# Refining a nanobody against an Alba-like domain

The surface this nanobody covers takes in one face of a helix, a neighbouring strand and the loops around them. It belongs to a DNA/RNA-binding protein Alba-like domain-containing protein from Synchytrium. All structures here are modelled, and each verdict on binding is a prediction drawn from them, not a measurement.

Target sequence: MENYRQKEVGEDDPPSDPEEIIITVNSKASQVSQQISKLLQDSLCNQANKEVVISGKGIAMNKAITVVELLKRSWNSHSGILNVSTELDSCKAADLWEPVTADLDRIYVIRNTPRIRLRVWTSTP

Starting nanobody: QVQLQESGGGLVQTGGSLRLSCKASGRTYGILGTAWSRQAPGKQREFVASILRALGTTYYSGSVKGRFTVSRDNAKETVYLQMNDLKPEDSAVYYCAAGGVYDPEDVLRYAGYWGRGTQVTVSS

Computed backbone of the complex, before any changes:
């Protein structure tokens, strides 16, 4: 790509589930974990079987895992059973590369970004 | 599906106050936080304030900190923005947003639900 430079970084669209908790580099893992813990505990009091989906892409995958690990470590077993299901997939993005010289055509490079989704729900013993 | 409805906008003099409301209807149990943004004519939409639904932690942009207060009433599924000491540069359409994000830098990009907006006009 010596004769090209990147003009646009293709970014994934927002998820189709608007209630999915998206972990980014800006997220504070312990704060998000505390929020989810309270949300799930309130759900047990009002309605059983509430599900929360936490996701992270690329470099944010580790932080998404950390959020769930913090949740598991702090979870009070007397509040019910904490269940976790993990899904790994990838998202496609198209990066536009434009030539530095006028005699070359622009190109699009497709890249796959890894994504983790962790589904968390509670159930009664 | 969640629907968000803003209210409380209007015309006010410099130095005055307004209180905006964002009422959520439908399934709201998956909402992590609610944020306010605003857009003046010819300008990009900008973050104003946000509040976490469960913990109540608040965030403010530097331009409104100390003058605006965000609060919540979870029983009414409503988030408020109290705007004091209003200035002409606060004039904009104010939008509420909700979803699974709360960070000031992420909410404009990733919020899954948006209201239609309410106009705030501050006269000099």
């Amino acid at each position: 790509m010596e004769n090209y430079r990147q003009k646009e970084v293709g970014e994934d669209d927002p998820p189709s589930d608007p209630e999915e908790i998206i972990i980014t580099v800006n997220s504070k893992a312990s704060q998000v974990s505390q929020q989810i813990s309270k949300l799930l505990q309130d759900s047990l009091c009002n309605q059983a079987n509430k599900e929360v989906v936490i996701s992270g892409k690329g470099i944010a995958m580790n932080k998404a895992i950390t959020v769930v690990e913090l949740l598991k470590r702090s979870w009070n077993s007397h509040s019910g059973i904490l269940n976790v299901s993990t899904e790994l997939d990838s998202c496609k993005a198209a990066d536009l590369w434009e030539p530095v010289t006028a005699d070359l055509d622009r190109i699009y490079v497709i890249r796959n970004t890894p994504r983790i989704r962790l589904r968390v729900w509670t159930s009664t013993p | 599906q969640v629907q968000l409805q803003e209210s409380g906008g209007g015309l006010v003099q410099t130095g005055g106050s307004l209180r905006l409301s964002c009422k959520a209807s439908g399934r709201t149990y998956g909402i992590l936080g609610t944020a306010w943004s605003r857009q003046a004519p010819g300008k990009q939409r900008e973050f104003v304030a946000s509040i976490l639904r469960a913990l109540g932690t608040t965030y403010y942009s530097g331009s409104v900190k100390g003058r605006f207060t965000v609060s919540r009433d979870n029983a009414k599924e409503t988030v408020y923005l109290q705007m004091n000491d209003l200035k002409p540069e606060d004039s904009a359409v104010y939008y509420c947003a909700a979803g699974g994000v709360y960070d000031p830098e992420d909410v404009l990009r990733y919020a899954g639900y948006w209201g239609r907006g309410t106009q705030v006009t501050v006269s000099s």

Residues are numbered sequentially along each chain, with no antibody scheme. Each step changes the baseline, the best design so far, and is compared with it.

## The helix face and its surroundings

Carrying A54N+L55D, the binder is probably weaker than the baseline. In the starting design, CDR2 residue Ala54 rests against the target's Gln35 and Lys38, while Leu55 touches Gln35 and hydrogen-bonds to it through the backbone. Both become polar, and the model finds no reliable placement for the variant, so neither change can be singled out.

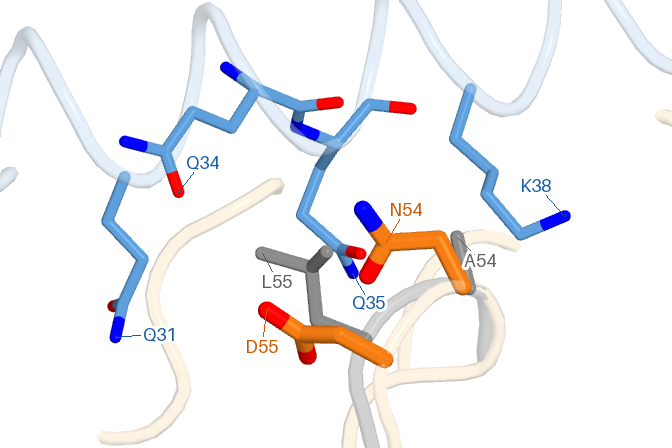
A54N+L55D overlaid on the earlier pose near target Gln31, Gln35 and Lys38, with old side chains gray, new ones orange and target residues blue. Only one of the repeated predictions is pictured each time, with dashes for its possible hydrogen bonds; some don't hold up in repeat predictions, and the text doesn't count them.

Set against the baseline, R27H+A54G+G100H+Y102W has inferior predicted binding. The binder's Tyr102 hydrogen-bonds to the target's Gln31 and Lys28 backbone, and tryptophan lacks its hydroxyl. Histidine adds bulk where Gly100 skims the target from Pro18 to Ile22. Ala54 also loses its methyl, and Arg27, which only grazes target Glu19, is replaced. The resulting pose is uncertain.

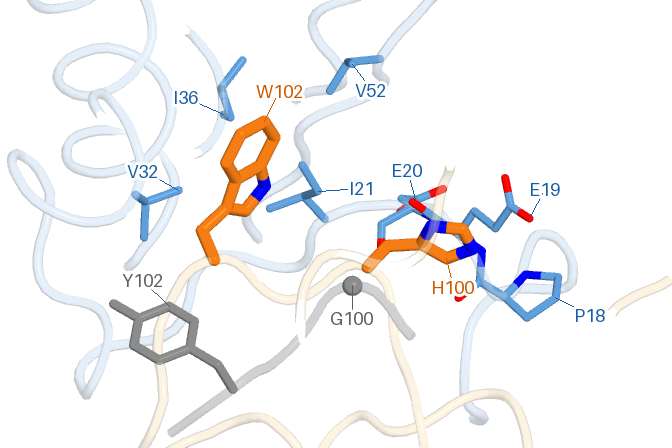
Y102W and G100H overlaid on the earlier pose, with target Pro18 to Ile21, Val32 and Ile36.

With Y29G+G30R+A54T+R109L, the modelled complex seems more loosely bound. The changes remove the binder's Tyr29 ring from target Lys50 and the charge that pairs Arg109 with target Glu11, while enlarging positions 30 and 54. Those losses could matter, but without a dependable structure we cannot tell what the new side chains do.

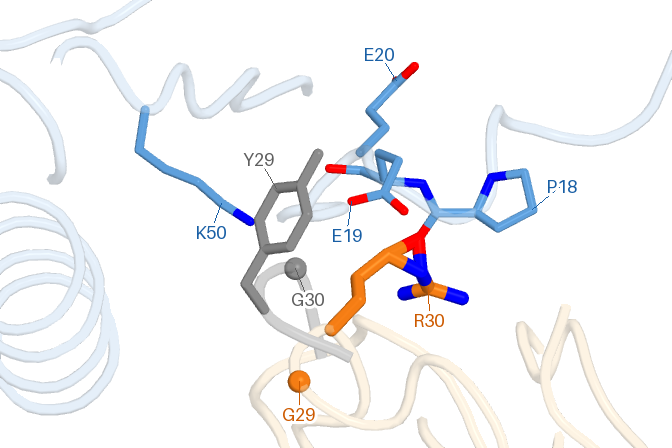
G30R and Y29G beside target Pro18, Glu19, Glu20 and Lys50.

In the L55D+D106N variant, the predicted bond with the target is far stronger than in the baseline. Binder Asp55 trades leucine's contacts with Gln35 for a salt bridge to target Lys28, while Asn106 gives up aspartate's hydrogen bond to target Thr24.

The pose also shifts. The binder's Tyr29 reaches Leu39, Leu32 reaches Val32, and Tyr102 makes a backbone hydrogen bond to Ser27, while Leu52 leaves the helix and Ala54 leaves Lys38. The new charge pair is a plausible contributor, yet L55D also appeared in the first step, so it does not ensure a gain. Both changes enter the baseline.

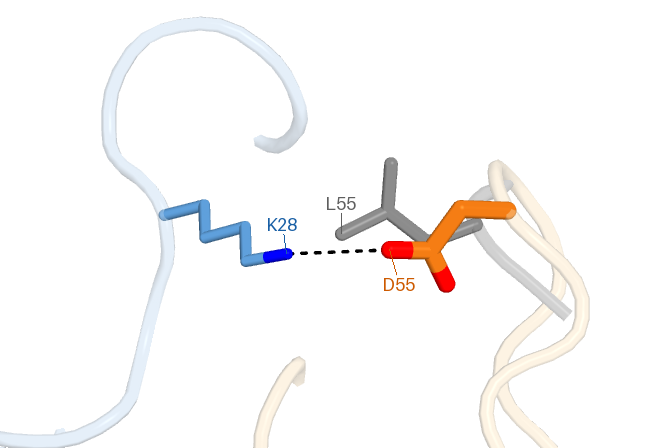
L55D and target Lys28, with the old binder overlaid on the new pose.

## CDR1 and CDR3 around the strand

Carrying Y29F+G100S, the binder is expected to be far weaker than the baseline. Its Tyr29, now lying against target Lys38 and Leu39, loses only a hydroxyl. Its Gly100 forms a backbone-to-backbone hydrogen bond with Ile22 of the target strand, and such a close approach may leave little room even for serine. No trustworthy pose emerges to test that idea.

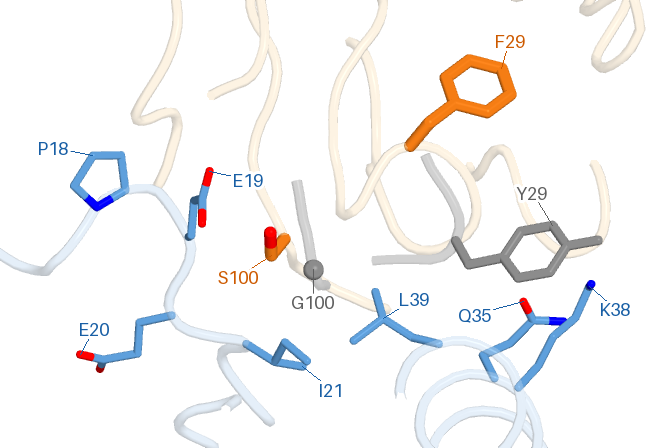
G100S and Y29F with target Pro18 to Ile21, Lys38 and Leu39.

When G30W+G100H is compared with the baseline, its computed binding proves far inferior. Two binder glycines become rings: Gly30, which brushes target Ile21 and Leu39, and Gly100 again. The model cannot settle on a placement. Crowding beside the strand would fit all the position 100 variants so far, though each carries other changes.

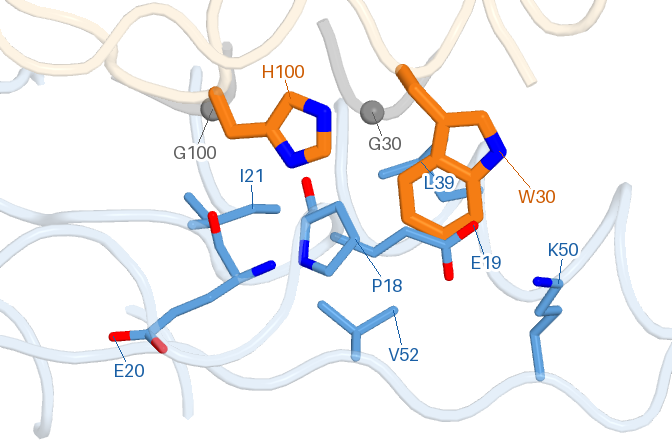
G100H and G30W with target Pro18 to Ile21, Leu39 and Lys50.

With L32V+G112D, the complex seems much more loosely bound in the prediction, and its geometry is unresolved. Binder Leu32 sits among the target's Ile21, Val32 and Gln35, and the shorter valine may not span that space. Aspartate puts a charge where Gly112 lightly meets target Pro18, in an already acidic stretch. Either change could be costly.

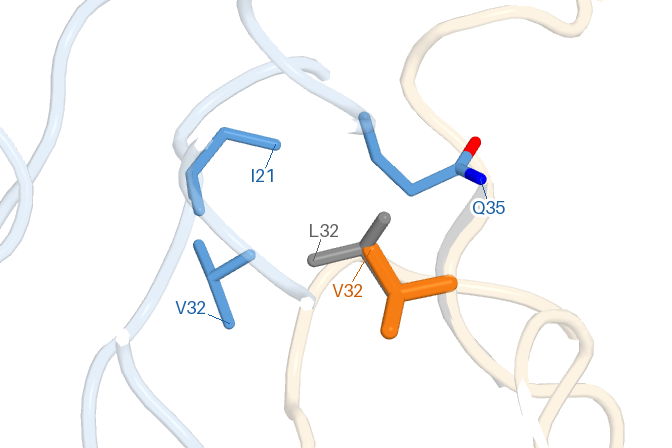
L32V overlaid on the earlier pose, with target Ile21, Val32 and Gln35.

In the Y29F+D103Y variant, the modelled bond is far weaker than in the baseline. Binder Asp103 hydrogen-bonds to both Thr24 and Asn26 of the target, a job that suits a compact carboxylate and that a long aromatic side chain may not reproduce. However, the variant has no convincing pose, and Y29F could share the blame.

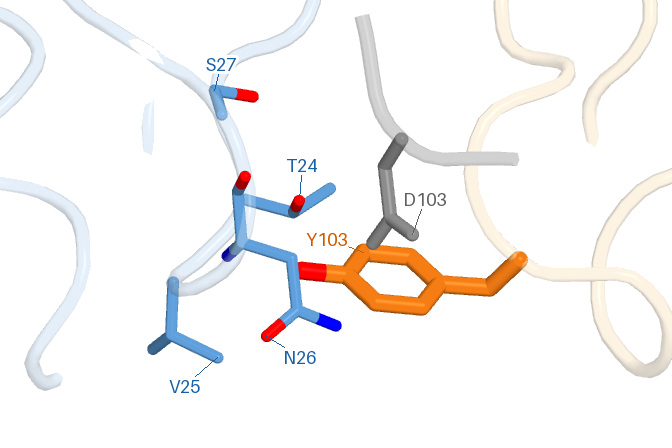
D103Y overlaid on the earlier pose, with target Thr24 to Ser27.

## The start of the helix and the Pro18 loop

Carrying Y102D, the binder is predicted to be stronger than the baseline. Tyr102 lay against the target's Ser27, Lys28, Gln31 and Val32, with a backbone hydrogen bond to Ser27. Asp102 keeps the Val32 contact and hydrogen-bonds to Gln31 and the Lys28 backbone, while binder Asp55 comes to touch Gln31. Backbone NH groups near the start of a helix often welcome a carboxylate, which may explain the fit. This single change earns the credit and joins the baseline.

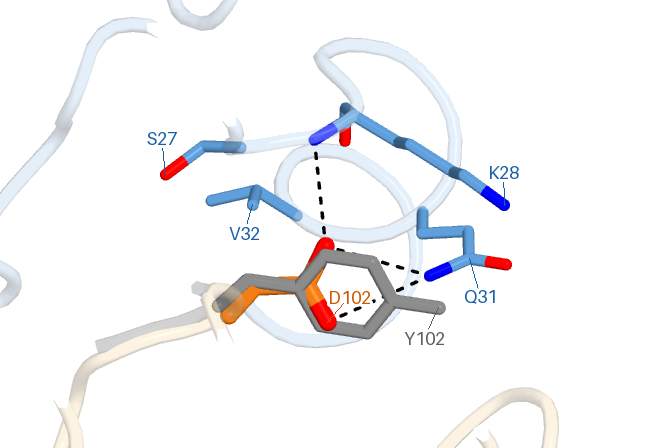
Y102D with target Ser27, Lys28, Gln31 and Val32.

Weighed against the baseline, A54N+G112S shows far poorer predicted binding. Binder Ala54 now rests on target Gln31, the partner of both Asp55 and Asp102, so a larger side chain might disturb that cluster. Serine also adds a side chain near target Pro18. With no clear placement, the two effects cannot be separated here.

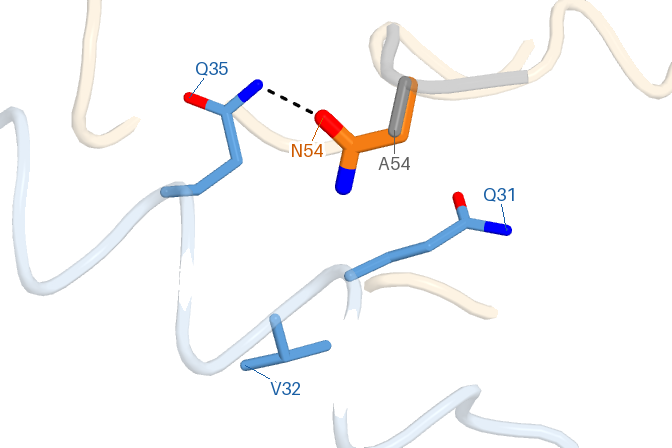
A54N with target Gln31, Val32 and Gln35.

With G112S alone, the modelled complex seems much more loosely bound. Where glycine hardly reached target Pro18, Ser112 presses against it and hydrogen-bonds to its backbone. Next door, binder Tyr113 loses its hydrogen bond to target Glu19. That exchange does not readily explain so large a drop, but it shows that an added contact need not help. Serine could also account for the previous step's result.

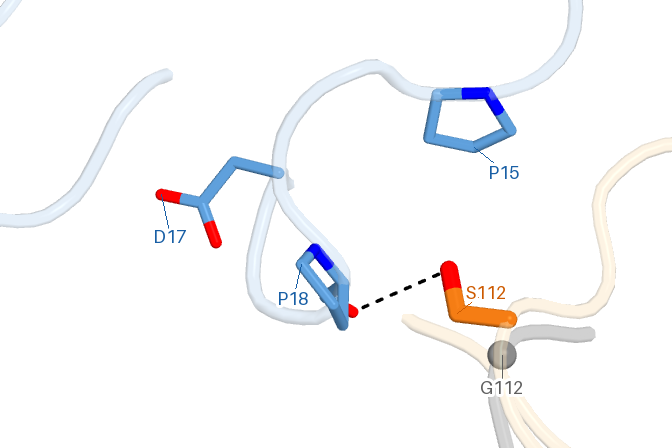
G112S with target Pro15, Asp17 and Pro18.

In the L32F+A54N variant, the bond is computed to be far weaker than in the baseline. Binder Phe32 keeps only Ile21 of leucine's three target partners, and Asn54 swaps alanine's Gln31 contact for a hydrogen bond to Gln35. The binder's Asp55 contact and Asp102 hydrogen bond with Gln31 both disappear, as does the salt bridge from Arg109 to target Glu11. The two larger residues together may unseat the binder from the helix.

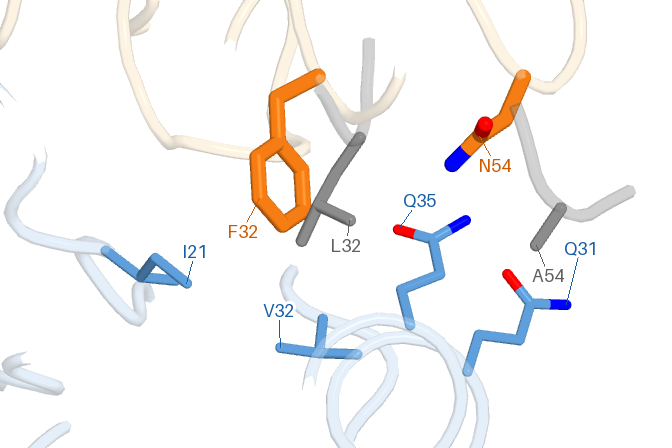
L32F+A54N with target Ile21, Gln31, Val32 and Gln35.

## Around Ile22 and the acidic rim

Carrying A54R+Y110L, the binder is probably far weaker than the baseline. A long, charged arginine replaces the methyl beside target Gln31, and leucine replaces the binder's Tyr110 ring, which covers target Ile22. Leucine is hydrophobic but offers no broad, flat face. The model gives no firm pose, leaving both changes suspect.

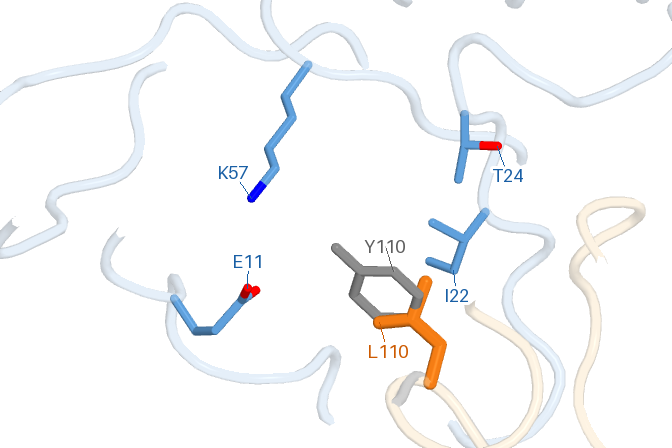
Y110L overlaid on the earlier pose, with target Glu11, Ile22, Thr24 and Lys57.

Tested against the baseline, Y110S is found to have far inferior predicted binding. Its placement is uncertain too, but this time the loss traces to one position. Serine is small and polar, so the likely reason is that target Ile22 loses the cover of the binder's ring.

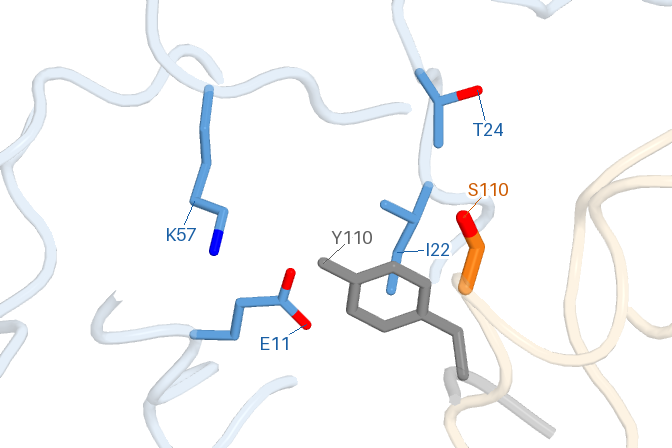
Y110S with target Glu11, Ile22, Thr24 and Lys57.

With D55E+G100A+D102G+Y110D, the predicted complex seems much more loosely held. Four binder contacts are altered at once: the acid facing Lys28 lengthens, the glycine paired with Ile22 gains a methyl, the carboxylate beside Gln31 disappears, and the ring over Ile22 becomes a charge. No credible pose results. Losing the ring might suffice, judging by Y110S.

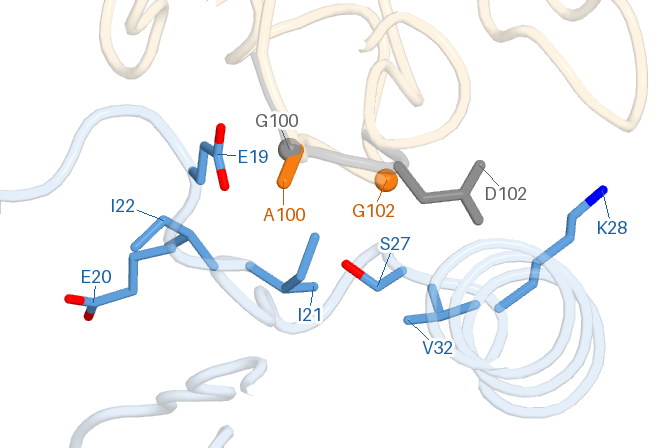
D102G and G100A overlaid on the earlier pose, with target Glu19 to Ile22, Lys28 and Val32.

In the G112F variant, the expected bond is far weaker than in the baseline, and the binder cannot be placed with confidence. A large ring replaces the glycine that skirts target Pro18. As with serine, this baseline seems to accommodate a side chain poorly there, whether for lack of room or because CDR3 needs glycine's flexibility.

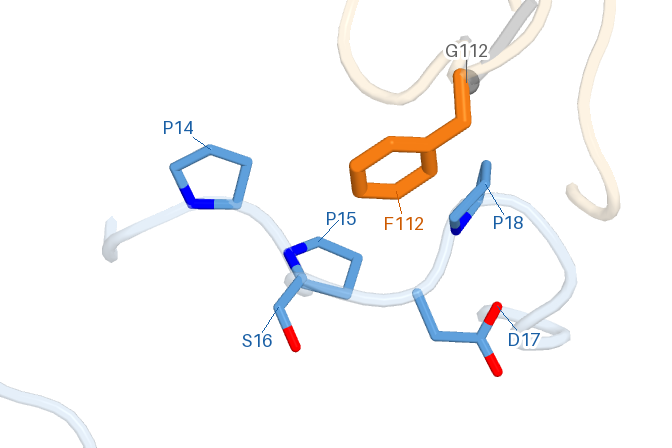
G112F overlaid on the earlier pose, with target Pro14 to Pro18.

Carrying Y29S+G30R+L32F+G112S, the binder is predicted to be stronger than the baseline. Ser29 replaces tyrosine's contacts with target Lys38, Leu39 and Asp42 with a hydrogen bond to Asp42. Arg30 reaches well beyond the old glycine, lying against target Leu39, forming a salt bridge with Glu19 and hydrogen-bonding to the backbones of Glu19 and Glu51. Phe32 keeps Ile21 and Gln35 and exchanges Val32 for Ile36. Ser112 again bonds to the Pro18 backbone.

Elsewhere, binder Asp102 gains a hydrogen bond to Gln35 and Asn106 touches Thr24, while Arg109 loses its salt bridge and Tyr113 releases Pro18 and Glu19. G30R, L32F and G112S each appeared in weaker predictions earlier, so context evidently matters. Perhaps Ser29 makes room for Arg30, which takes over Glu19 from Tyr113, but no variant isolates this. All four changes are kept.

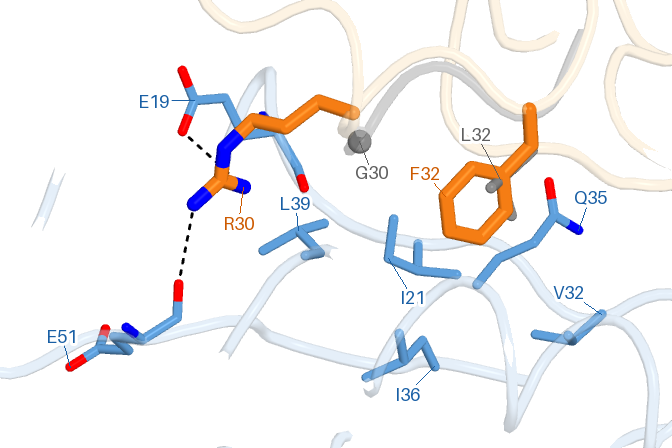
L32F and G30R with target Glu19, Ile21, Gln35, Ile36, Leu39 and Glu51.

## What this surface wants

The best design overall carries Y29S+G30R+L32F+L55D+Y102D+D106N+G112S. Its interface is confidently modelled, and its predicted binding is far stronger than that of the starting nanobody.

Final nanobody: QVQLQESGGGLVQTGGSLRLSCKASGRTSRIFGTAWSRQAPGKQREFVASILRADGTTYYSGSVKGRFTVSRDNAKETVYLQMNDLKPEDSAVYYCAAGGVDDPENVLRYASYWGRGTQVTVSS

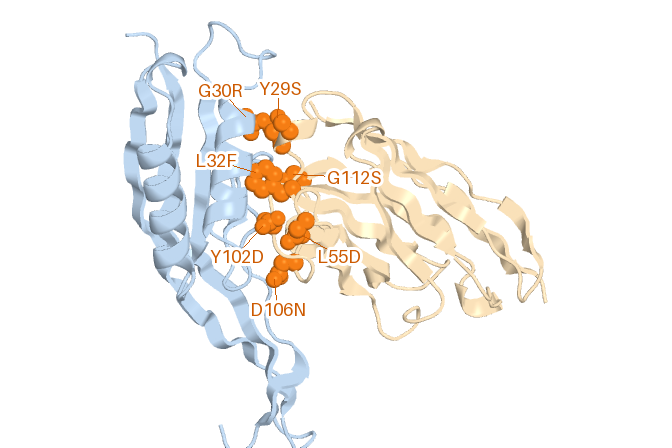
The whole final complex, with the target pale blue, the binder pale orange and side chains that differ from the start shown as orange spheres.

The predictions favor a hydrophobic centre with polar contacts around it. On the strand, target Ile22 pairs with the backbone of binder Gly100 and is covered by Val101 and Tyr110. Target Ile21 takes a large hydrophobic residue at binder position 32, either leucine or, with the accompanying changes, phenylalanine.

Near the start of the helix, the predictions favor short acids on the binder: Asp55 for Lys28, Asp102 for Gln31 and Gln35, and Asp103 for Thr24 and Asn26. Of these, only Asp102 is tested alone. At the acidic rim, they favor Arg30 facing Glu19 and Ser29 facing Asp42, as a set with Phe32 and Ser112.

The models argue against removing the Tyr110 ring or replacing Gly112 on its own. They also suggest keeping Ala54 and Gly100, although every substitution at those two positions came with other changes.